# Mutating a minibinder against the Kingella Rhs protein

The target was the type IV secretion protein Rhs from Kingella.

Target sequence: MPRYLTPAEIALIRPIFRHALDYAAIHIHGRRYLPLQNACTAMSPNGHSYYPRPLYRTDFAHGTWQERHLFIHECSHIWQHRLGYPVRRCGVWLALQGGYIAHRAYRYQHLLAGRHDLAQFNMEQQAQIIADFFTQKLQYQHEDAALKRVLQRFLRNPADAGLLPRRMRL

Starting minibinder: MDIIPAALAFLVRLASAYLNGDDDAGPGVRDMVEDFIDLVRDRMTPEMLEDYRRIYGDDPIQRRFFERYLQ

Co-folded model of the target and the binder:
């Protein structure tokens, strides 16, 4: 049975996504989205999140920092979907390019020297950047300067559809 | 950033397994298989098609899927 976000989960992510999400409309499923989905992989293809049982938590906001990081990462896909990005279709496109081999689609640090705008990163890189920045900020009271630069427009207005990936690059 | 023939071949085997294994594969699976087919149709170039057929064309699963969905 799907559930809504808990009050603590909303409190965790509302400072991040602010007015860009409809927090009351989000469902969390404690089940796989695809029958053959890896049990260690969450998916958020359609504005909602699907956590296989080993990853599912009744309240991610009270979990470990790794669990909070995963939750923020998946909520970033909900955010992309909310702004009109075809998350499911583009995930298939990244897979066709070999992006999930050795987590290649998630890696962004090698690109930070030349890319200073969130729209220059693919959907998985965006979710990782957001999760890394805000988890670091919340856990260590530290704002990574390179990530803050990339997130400038997001921090100003997360509802700006111009933040969505400009193209799919590894 | 082109389709990698090995990734295409792997996803064809996965899609084939879903389509053949259960008529009630669920709406999420069908949506993803449809996206997969549409994306390959949209992005496959003659060069990628030739590379894929050269490497995988003798595999009956790959040939059957291609003929049915990707021609």
């Amino acid at each position: 049975m799907p559930r809504y976000l808990t009050p603590a989960e909303i409190a965790l992510i509302r400072p991040i996504f602010r007015h860009a999400l409809d927090y009351a409309a989000i469902h969390i499923h404690g089940r796989r989205y695809l029958p053959l989905q890896n049990a260690c992989t969450a998916m958020s293809p359609n504005g909602h999140s699907y956590y296989p049982r080993p990853l599912y938590r009744t309240d991610f906001a009270h979990g470990t920092w790794q669990e909070r990081h995963l939750f923020i990462h998946e909520c970033s896909h909900i955010w992309q979907h909310r702004l009109g990005y075809p998350v499911r279709r583009c995930g298939v496109w990244l897979a066709l390019q070999g992006g999930y081999i050795a987590h290649r689609a998630y890696r962004y640090q090698h690109l930070l020297a030349g890319r200073h705008d969130l729209a220059q990163f693919n959907m998985e890189q965006q979710a990782q950047i957001i999760a890394d920045f805000f988890t670091q900020k919340l856990q260590y009271q530290h704002e990574d300067a390179a990530l803050k630069r990339v997130l400038q427009r997001f921090l100003r207005n997360p509802a700006d559809a111009g933040l969505l990936p400009r193209r799919m690059r590894l | 950033m082109d389709i990698i023939p090995a990734a295409l071949a792997f996803l064809v085997r996965l899609a084939s397994a879903y389509l053949n294994g259960d008529d009630d594969a669920g709406p999420g699976v069908r949506d993803m298989v449809e996206d997969f087919i549409d994306l390959v149709r949209d992005r496959m170039t003659p060069e990628m098609l030739e590379d894929y057929r050269r490497i995988y064309g003798d595999d009956p699963i790959q040939r059957r899927f291609f003929e049915r969905y990707l021609q």

All structures and binding effects described here were computed, and none was measured.

1. The first round tested G28V in the binder's second helix, where Gly28 had only grazed target Tyr33 and Leu34. Computed binding fell sharply, and the starting design remained the parent. The variant could not be placed reliably on the target. Valine branches close to the backbone, so it may have crowded this spot or strained the helix.

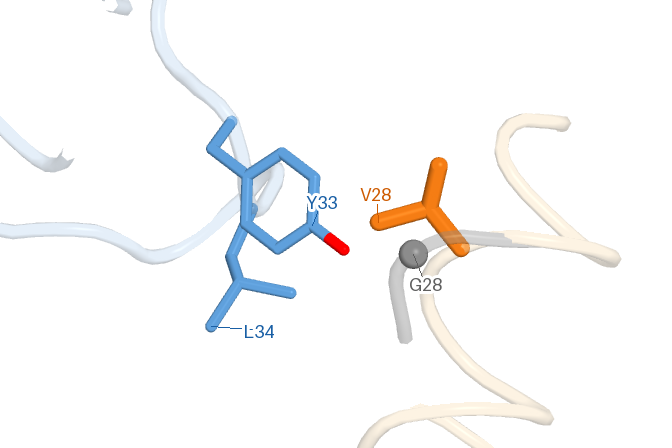
G28V is shown beside target Tyr33 and Leu34, with the old residue in gray, the new one in orange and the target's residues in blue. Dashes in these pictures mark polar contacts in a single prediction; the discussion ignores those that don't recur across predictions.

2. I4N/M32W changed Ile4, which had touched target Gln97 and formed a backbone hydrogen bond with Leu96, and Met32, which had lain against target Tyr33, Leu34, Met43 and Arg88. The pair was predicted to strengthen binding and became the parent. Asn4 kept its predecessor's contacts and added target Gly98, while Trp32 rested on target Leu34 and Val92. A broad indole ring plausibly suited that nonpolar surface, although neither mutation was tested alone.

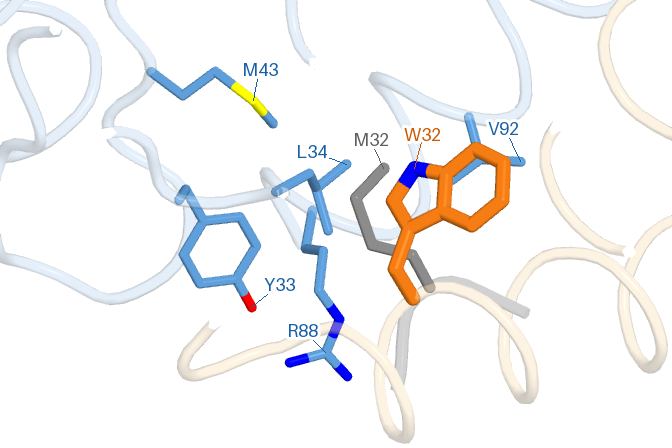
M32W is shown with target Tyr33, Leu34, Met43, Arg88 and Val92.

3. Next came L11M/D31V/F36Y. Leu11 had contacted target Ala95 and Leu96, Asp31 had formed a salt bridge with target Arg88, and Phe36 had covered target Val92 and Leu96. These mutations were expected to reduce affinity greatly and were discarded. No dependable bound structure emerged. Burying a tyrosine hydroxyl, reshaping the leucine contact or putting valine in the helix could each have contributed.

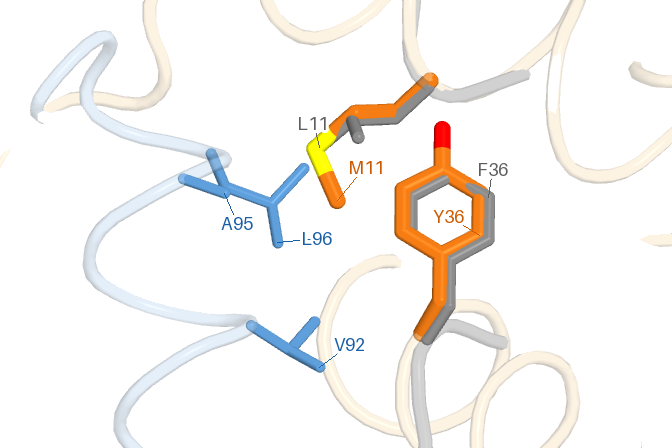
L11M and F36Y are shown with target Val92, Ala95 and Leu96.

4. L11I/V40Y replaced two binder residues that met target Leu96, with Leu11 also touching target Ala95. Computed binding went down steeply, so the parent was kept. The model found no convincing placement, perhaps because the cluster around target Leu96 could not accommodate different branching, a much larger ring, or both.

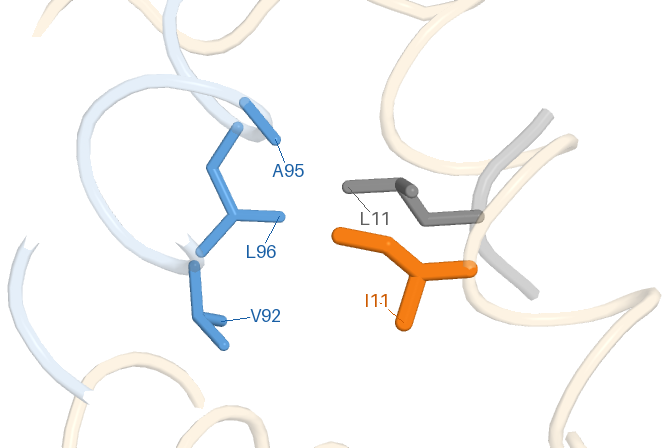
L11I is shown with target Val92, Ala95 and Leu96.

5. L8I exchanged Leu8, a first-helix neighbor of target Leu96, for its isomer. The mutation was predicted to weaken binding severely and was dropped. Ile8 scarcely reached that leucine, and binder Asn4 lost contact with target Gln97 and Gly98. Because size and hydrophobicity were essentially unchanged, side-chain shape was the likely cause.

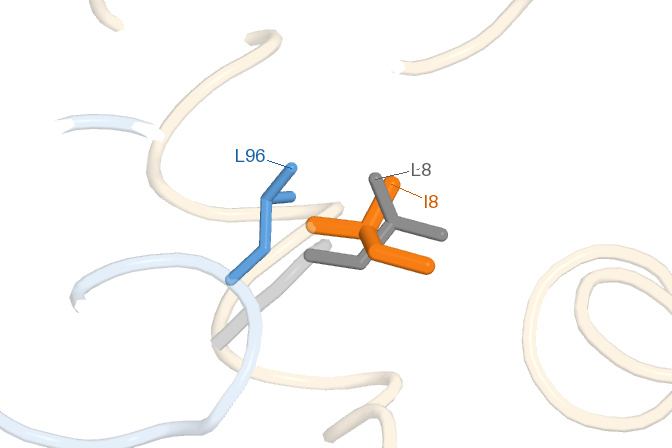
L8I is shown beside target Leu96.

6. N4G removed the side chain of Asn4, the loop residue that touched target Gln97 and Gly98 and hydrogen-bonded to the Leu96 backbone. A large drop in computed binding followed, and Asn4 stayed. The variant had no trustworthy binding position. Glycine can make the same backbone bond, but its flexibility may have left the loop poorly organized to do so.

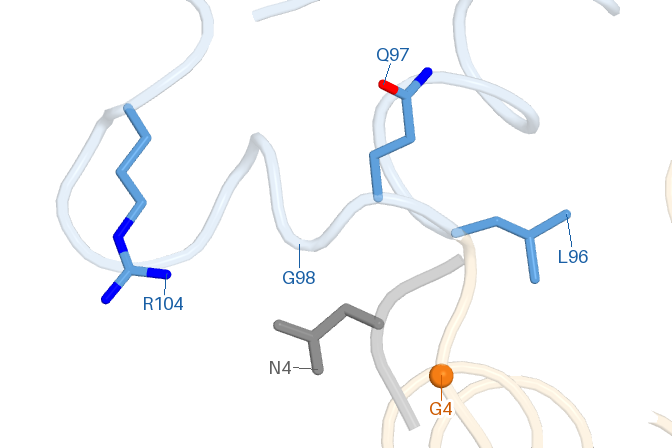
N4G is shown with target Leu96, Gln97, Gly98 and Arg104.

7. G28E put an acidic side chain in place of Gly28, which had made only glancing contact with target Tyr33 and Leu34. This mutation was expected to enhance affinity and was carried forward. Glu28 formed a salt bridge with target Arg31 and lay against Tyr33, with which it also made a backbone hydrogen bond. Binder Trp32 gained contacts with target Tyr33 and Arg88. Unlike valine, glutamate is unbranched near the backbone, which probably let it fit while reaching polar partners.

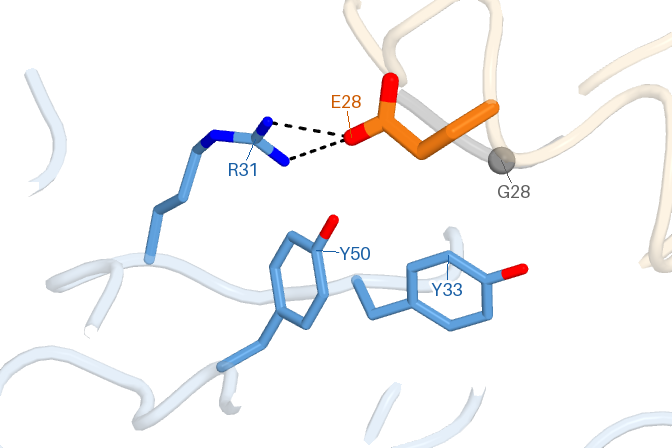
G28E is shown with target Arg31, Tyr33 and Tyr50.

8. In L14I/D24E/A25G, the outgoing Leu14 had touched target Leu34 and Pro35, Ala25 had touched the same proline, and Asp24 had lacked a lasting partner. Computed binding went up, giving a new parent. Ile14 contacted target Leu34 and Leu36, while neither Glu24 nor Gly25 engaged the target consistently. Altered nonpolar packing or a more adaptable loop might have helped, but the effects could not be separated.

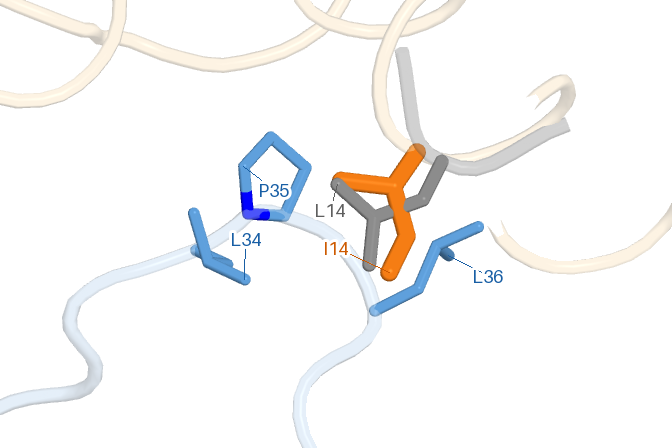
L14I is shown with target Leu34, Pro35 and Leu36.

9. D31H replaced the aspartate that paired with target Arg88. Computed binding was about the same, and the parent stood. His31 still leaned on that arginine without a salt bridge. Binder Glu28 and Asp38 lost their bridges to target Arg31 and Arg89, respectively, while binder Asp22 gained one to target Arg32 and binder Glu24 made a backbone hydrogen bond with target Arg31. The gains and losses may have balanced.

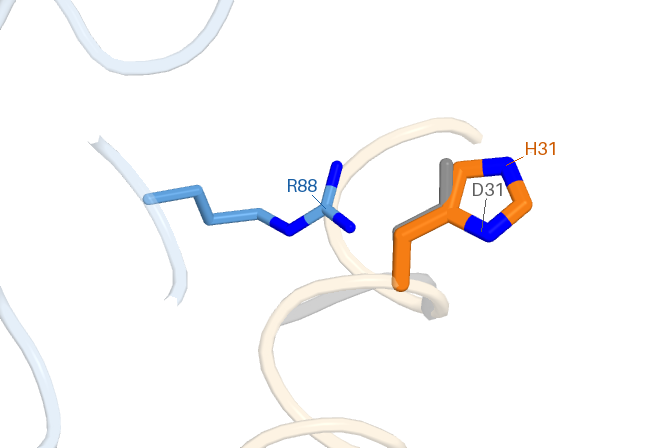
D31H is shown beside target Arg88.

10. Y18V/G26A/W32Y altered Tyr18, which brushed target Pro35, Gly26, which had no regular contact, and Trp32, which spanned target Tyr33, Leu34, Arg88 and Val92. Affinity was predicted to change little, and the set was not adopted. Tyr32 kept the same partners, suggesting that another large aromatic could serve there. Val18 met target Pro35, and Ala26 touched target Tyr33 and Tyr50, forming a backbone hydrogen bond with the former. Lost salt bridges from binder Glu28 and Asp38 possibly offset these additions.

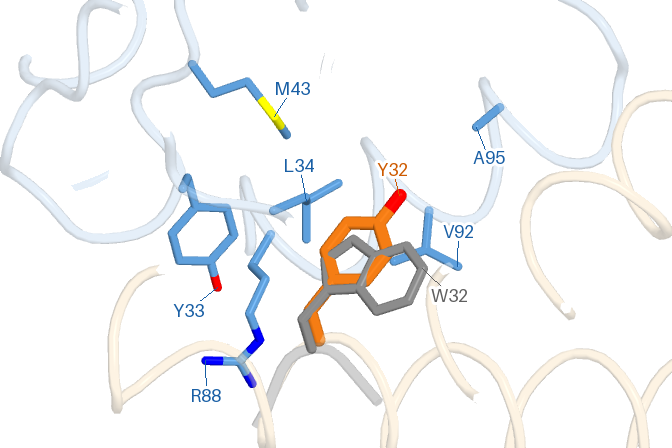
W32Y is shown with target residues including Tyr33, Leu34, Arg88 and Val92.

11. Before M1D/D31H/F36L, Met1 had rested on target Arg169, Asp31 had paired with target Arg88, and Phe36 had contacted target Val92 and Leu96. The combination was predicted to strengthen binding and became the parent. Asp1 formed a salt bridge with target Arg169, while binder His31 and Leu36 kept their predecessors' neighbors. Target Arg31 lost its bridge to binder Glu28 but gained a backbone hydrogen bond with Glu24. Since D31H alone had been neutral, the new charge pair or the smaller leucine seemed the likelier source of the gain.

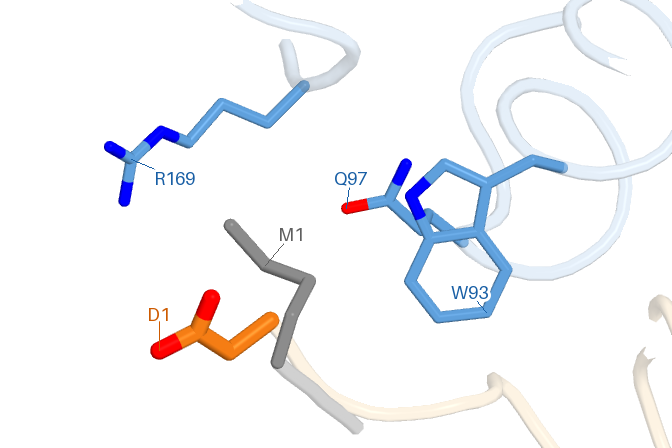
M1D is shown with target Trp93, Gln97 and Arg169.

12. The next round tried A17M/E28I/R43Q. Ala17 had touched target Pro35, Glu28 had by then formed a hydrogen bond with target Asn46, and Arg43 had lain along target Trp93. Computed binding dropped far below that of the parent, which was retained. Met17 shifted to target Leu36, Ile28 touched target Tyr33, and Gln43 stayed on target Trp93. Isoleucine lacks a polar tip and branches like valine, making position 28 a plausible but unproven cause.

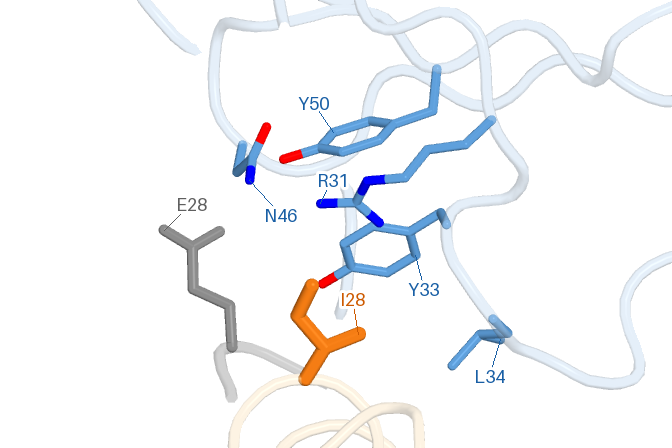
E28I is shown with target Arg31, Tyr33, Leu34, Asn46 and Tyr50.

13. L8M/I14E/L36V changed three nonpolar binder residues: Leu8 on target Leu96, Ile14 on target Leu34 and Leu36, and the binder's own Leu36 on target Val92 and Leu96. The set was expected to reduce affinity and was rejected. Met8 still reached target Leu96, but Val36 did not. Glu14 kept both neighbors and hydrogen-bonded to the backbone of target Leu36. That bond perhaps failed to repay the thinner packing and the cost of placing a charge between leucines.

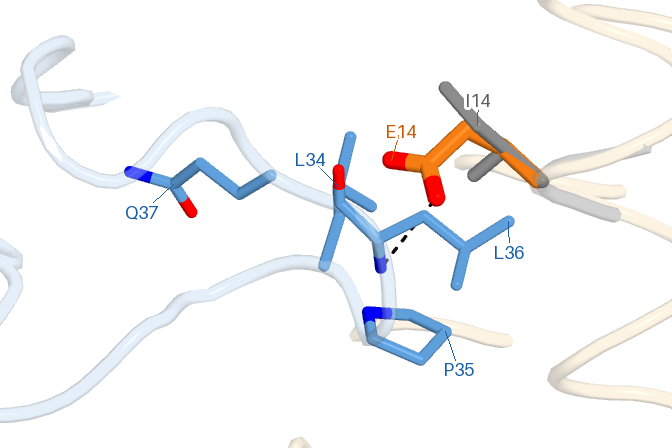
I14E is shown with target Leu34, Pro35, Leu36 and Gln37.

14. D35V/D38F/R43Y lay along the second helix. Asp35 had bridged target Arg88 and Arg89, Asp38 had skimmed the latter, and Arg43 had contacted target Trp93. Predicted binding weakened greatly, leaving the parent in place. Val35 touched target Arg89 and Val92, Phe38 remained marginal, and Tyr43 stayed on target Trp93. Losing both Asp35 salt bridges was a likely contributor, although binder Ile3, Phe10 and Ile14 also lost contacts.

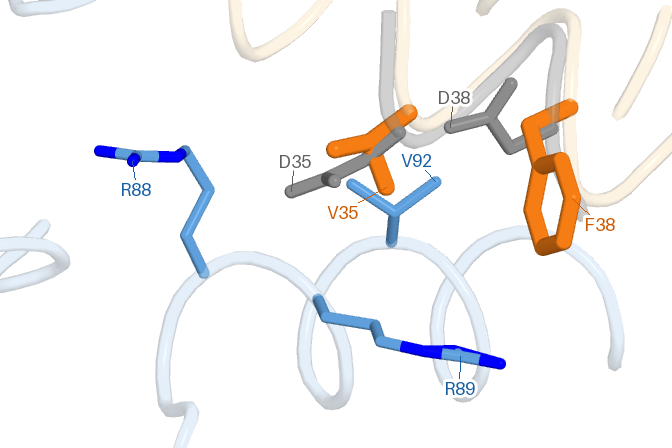
D35V and D38F are shown with target Arg88, Arg89 and Val92.

15. E28R reversed the charge of Glu28, the hydrogen-bond partner of target Asn46. It was expected to reduce affinity drastically, so glutamate was kept. No reliable complex was obtained. A long, positive side chain may have been too bulky here or been repelled by nearby target Arg31.

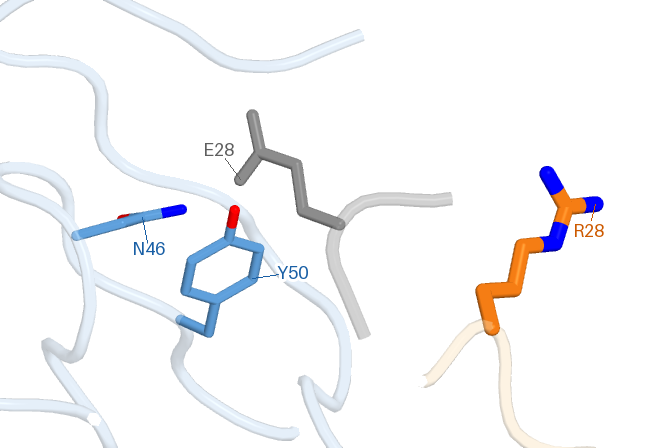
E28R, laid onto the parent's pose, is shown with target Asn46 and Tyr50.

16. V29A/D35Y replaced Val29, which touched target Tyr33, and Asp35, which paired with target Arg88 and Arg89. Computed binding went down, and neither mutation was kept. Ala29 preserved its contact, while Tyr35 lay against both arginines without salt bridges. As with valine at this position, packing appeared to be an inadequate substitute for negative charge, though neither replacement was tested alone.

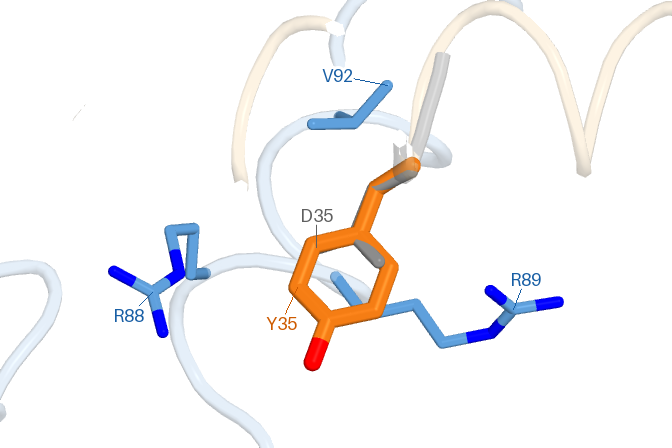
D35Y is shown with target Arg88, Arg89 and Val92.

17. A7S/E24D/W32F changed Ala7 on target Leu96, Glu24 with its backbone hydrogen bond to target Arg31 and salt bridge to Arg32, and Trp32 across target Tyr33, Leu34, Arg88 and Val92. The mutations were predicted to weaken binding and were set aside. Ser7 kept its neighbor, but Asp24 had no lasting contact and Phe32 reached only target Leu34 and Val92. The shorter reach of these two side chains probably contributed.

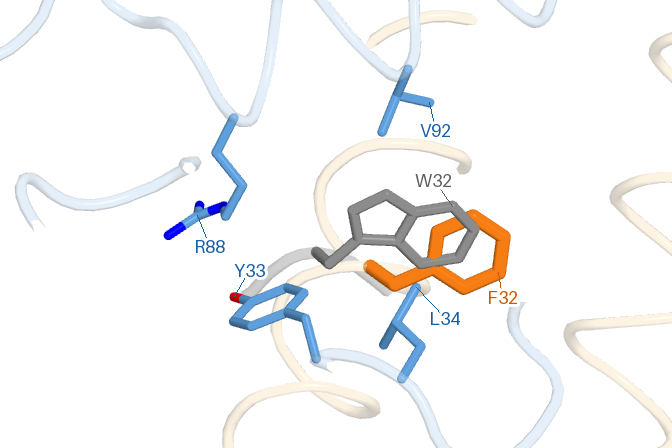
W32F is shown with target Tyr33, Leu34, Arg88 and Val92.

The best design came from round 11 and carried M1D/I4N/L14I/D24E/A25G/G28E/D31H/M32W/F36L. Its interface was modelled with confidence, and its predicted binding was far stronger than that of the starting design.

Final sequence: DDINPAALAFLVRIASAYLNGDDEGGPEVRHWVEDLIDLVRDRMTPEMLEDYRRIYGDDPIQRRFFERYLQ

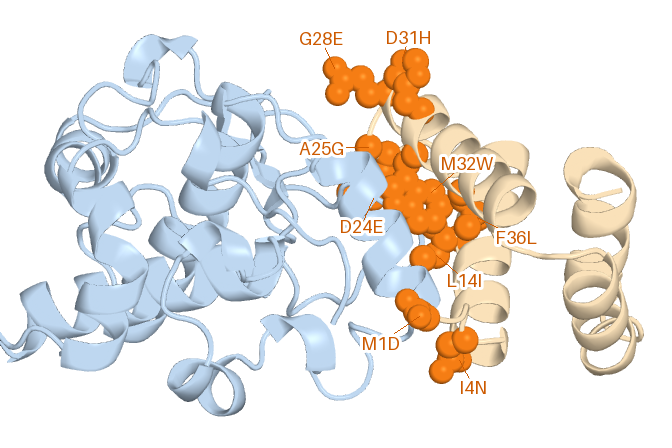
The final complex is shown with the target in pale blue, the binder in pale orange and the side chains that differ from the start as orange spheres.

The predictions favored a closely fitted nonpolar cluster around target Val92, Trp93 and Leu96, supplied by binder Ile3, Ala7, Leu8, Leu11, Leu36, Leu39 and Val40, with a backbone hydrogen bond from Asn4. Binder Phe10, Ile14, Ala17 and Tyr18 covered the target's Leu34 to Leu36 loop. A large aromatic at binder position 32, tryptophan or possibly tyrosine, linked these two patches.

Around them, the models favored acidic binder residues: Asp35 for target Arg88 and Arg89, Glu28 near target Asn46 and Arg31, Asp22 and Glu24 for target Arg32, and perhaps Asp1 for target Arg169. Binder position 31 accepted either aspartate or histidine. The clearest predicted choices to avoid in the binder were glycine at 4, isoleucine at 8, and valine or arginine at 28. Combined mutations also argued, less directly, against removing the charge at 35, adding one at 14, shortening the side chains at 24 and 32, or crowding target Leu96 with tyrosine.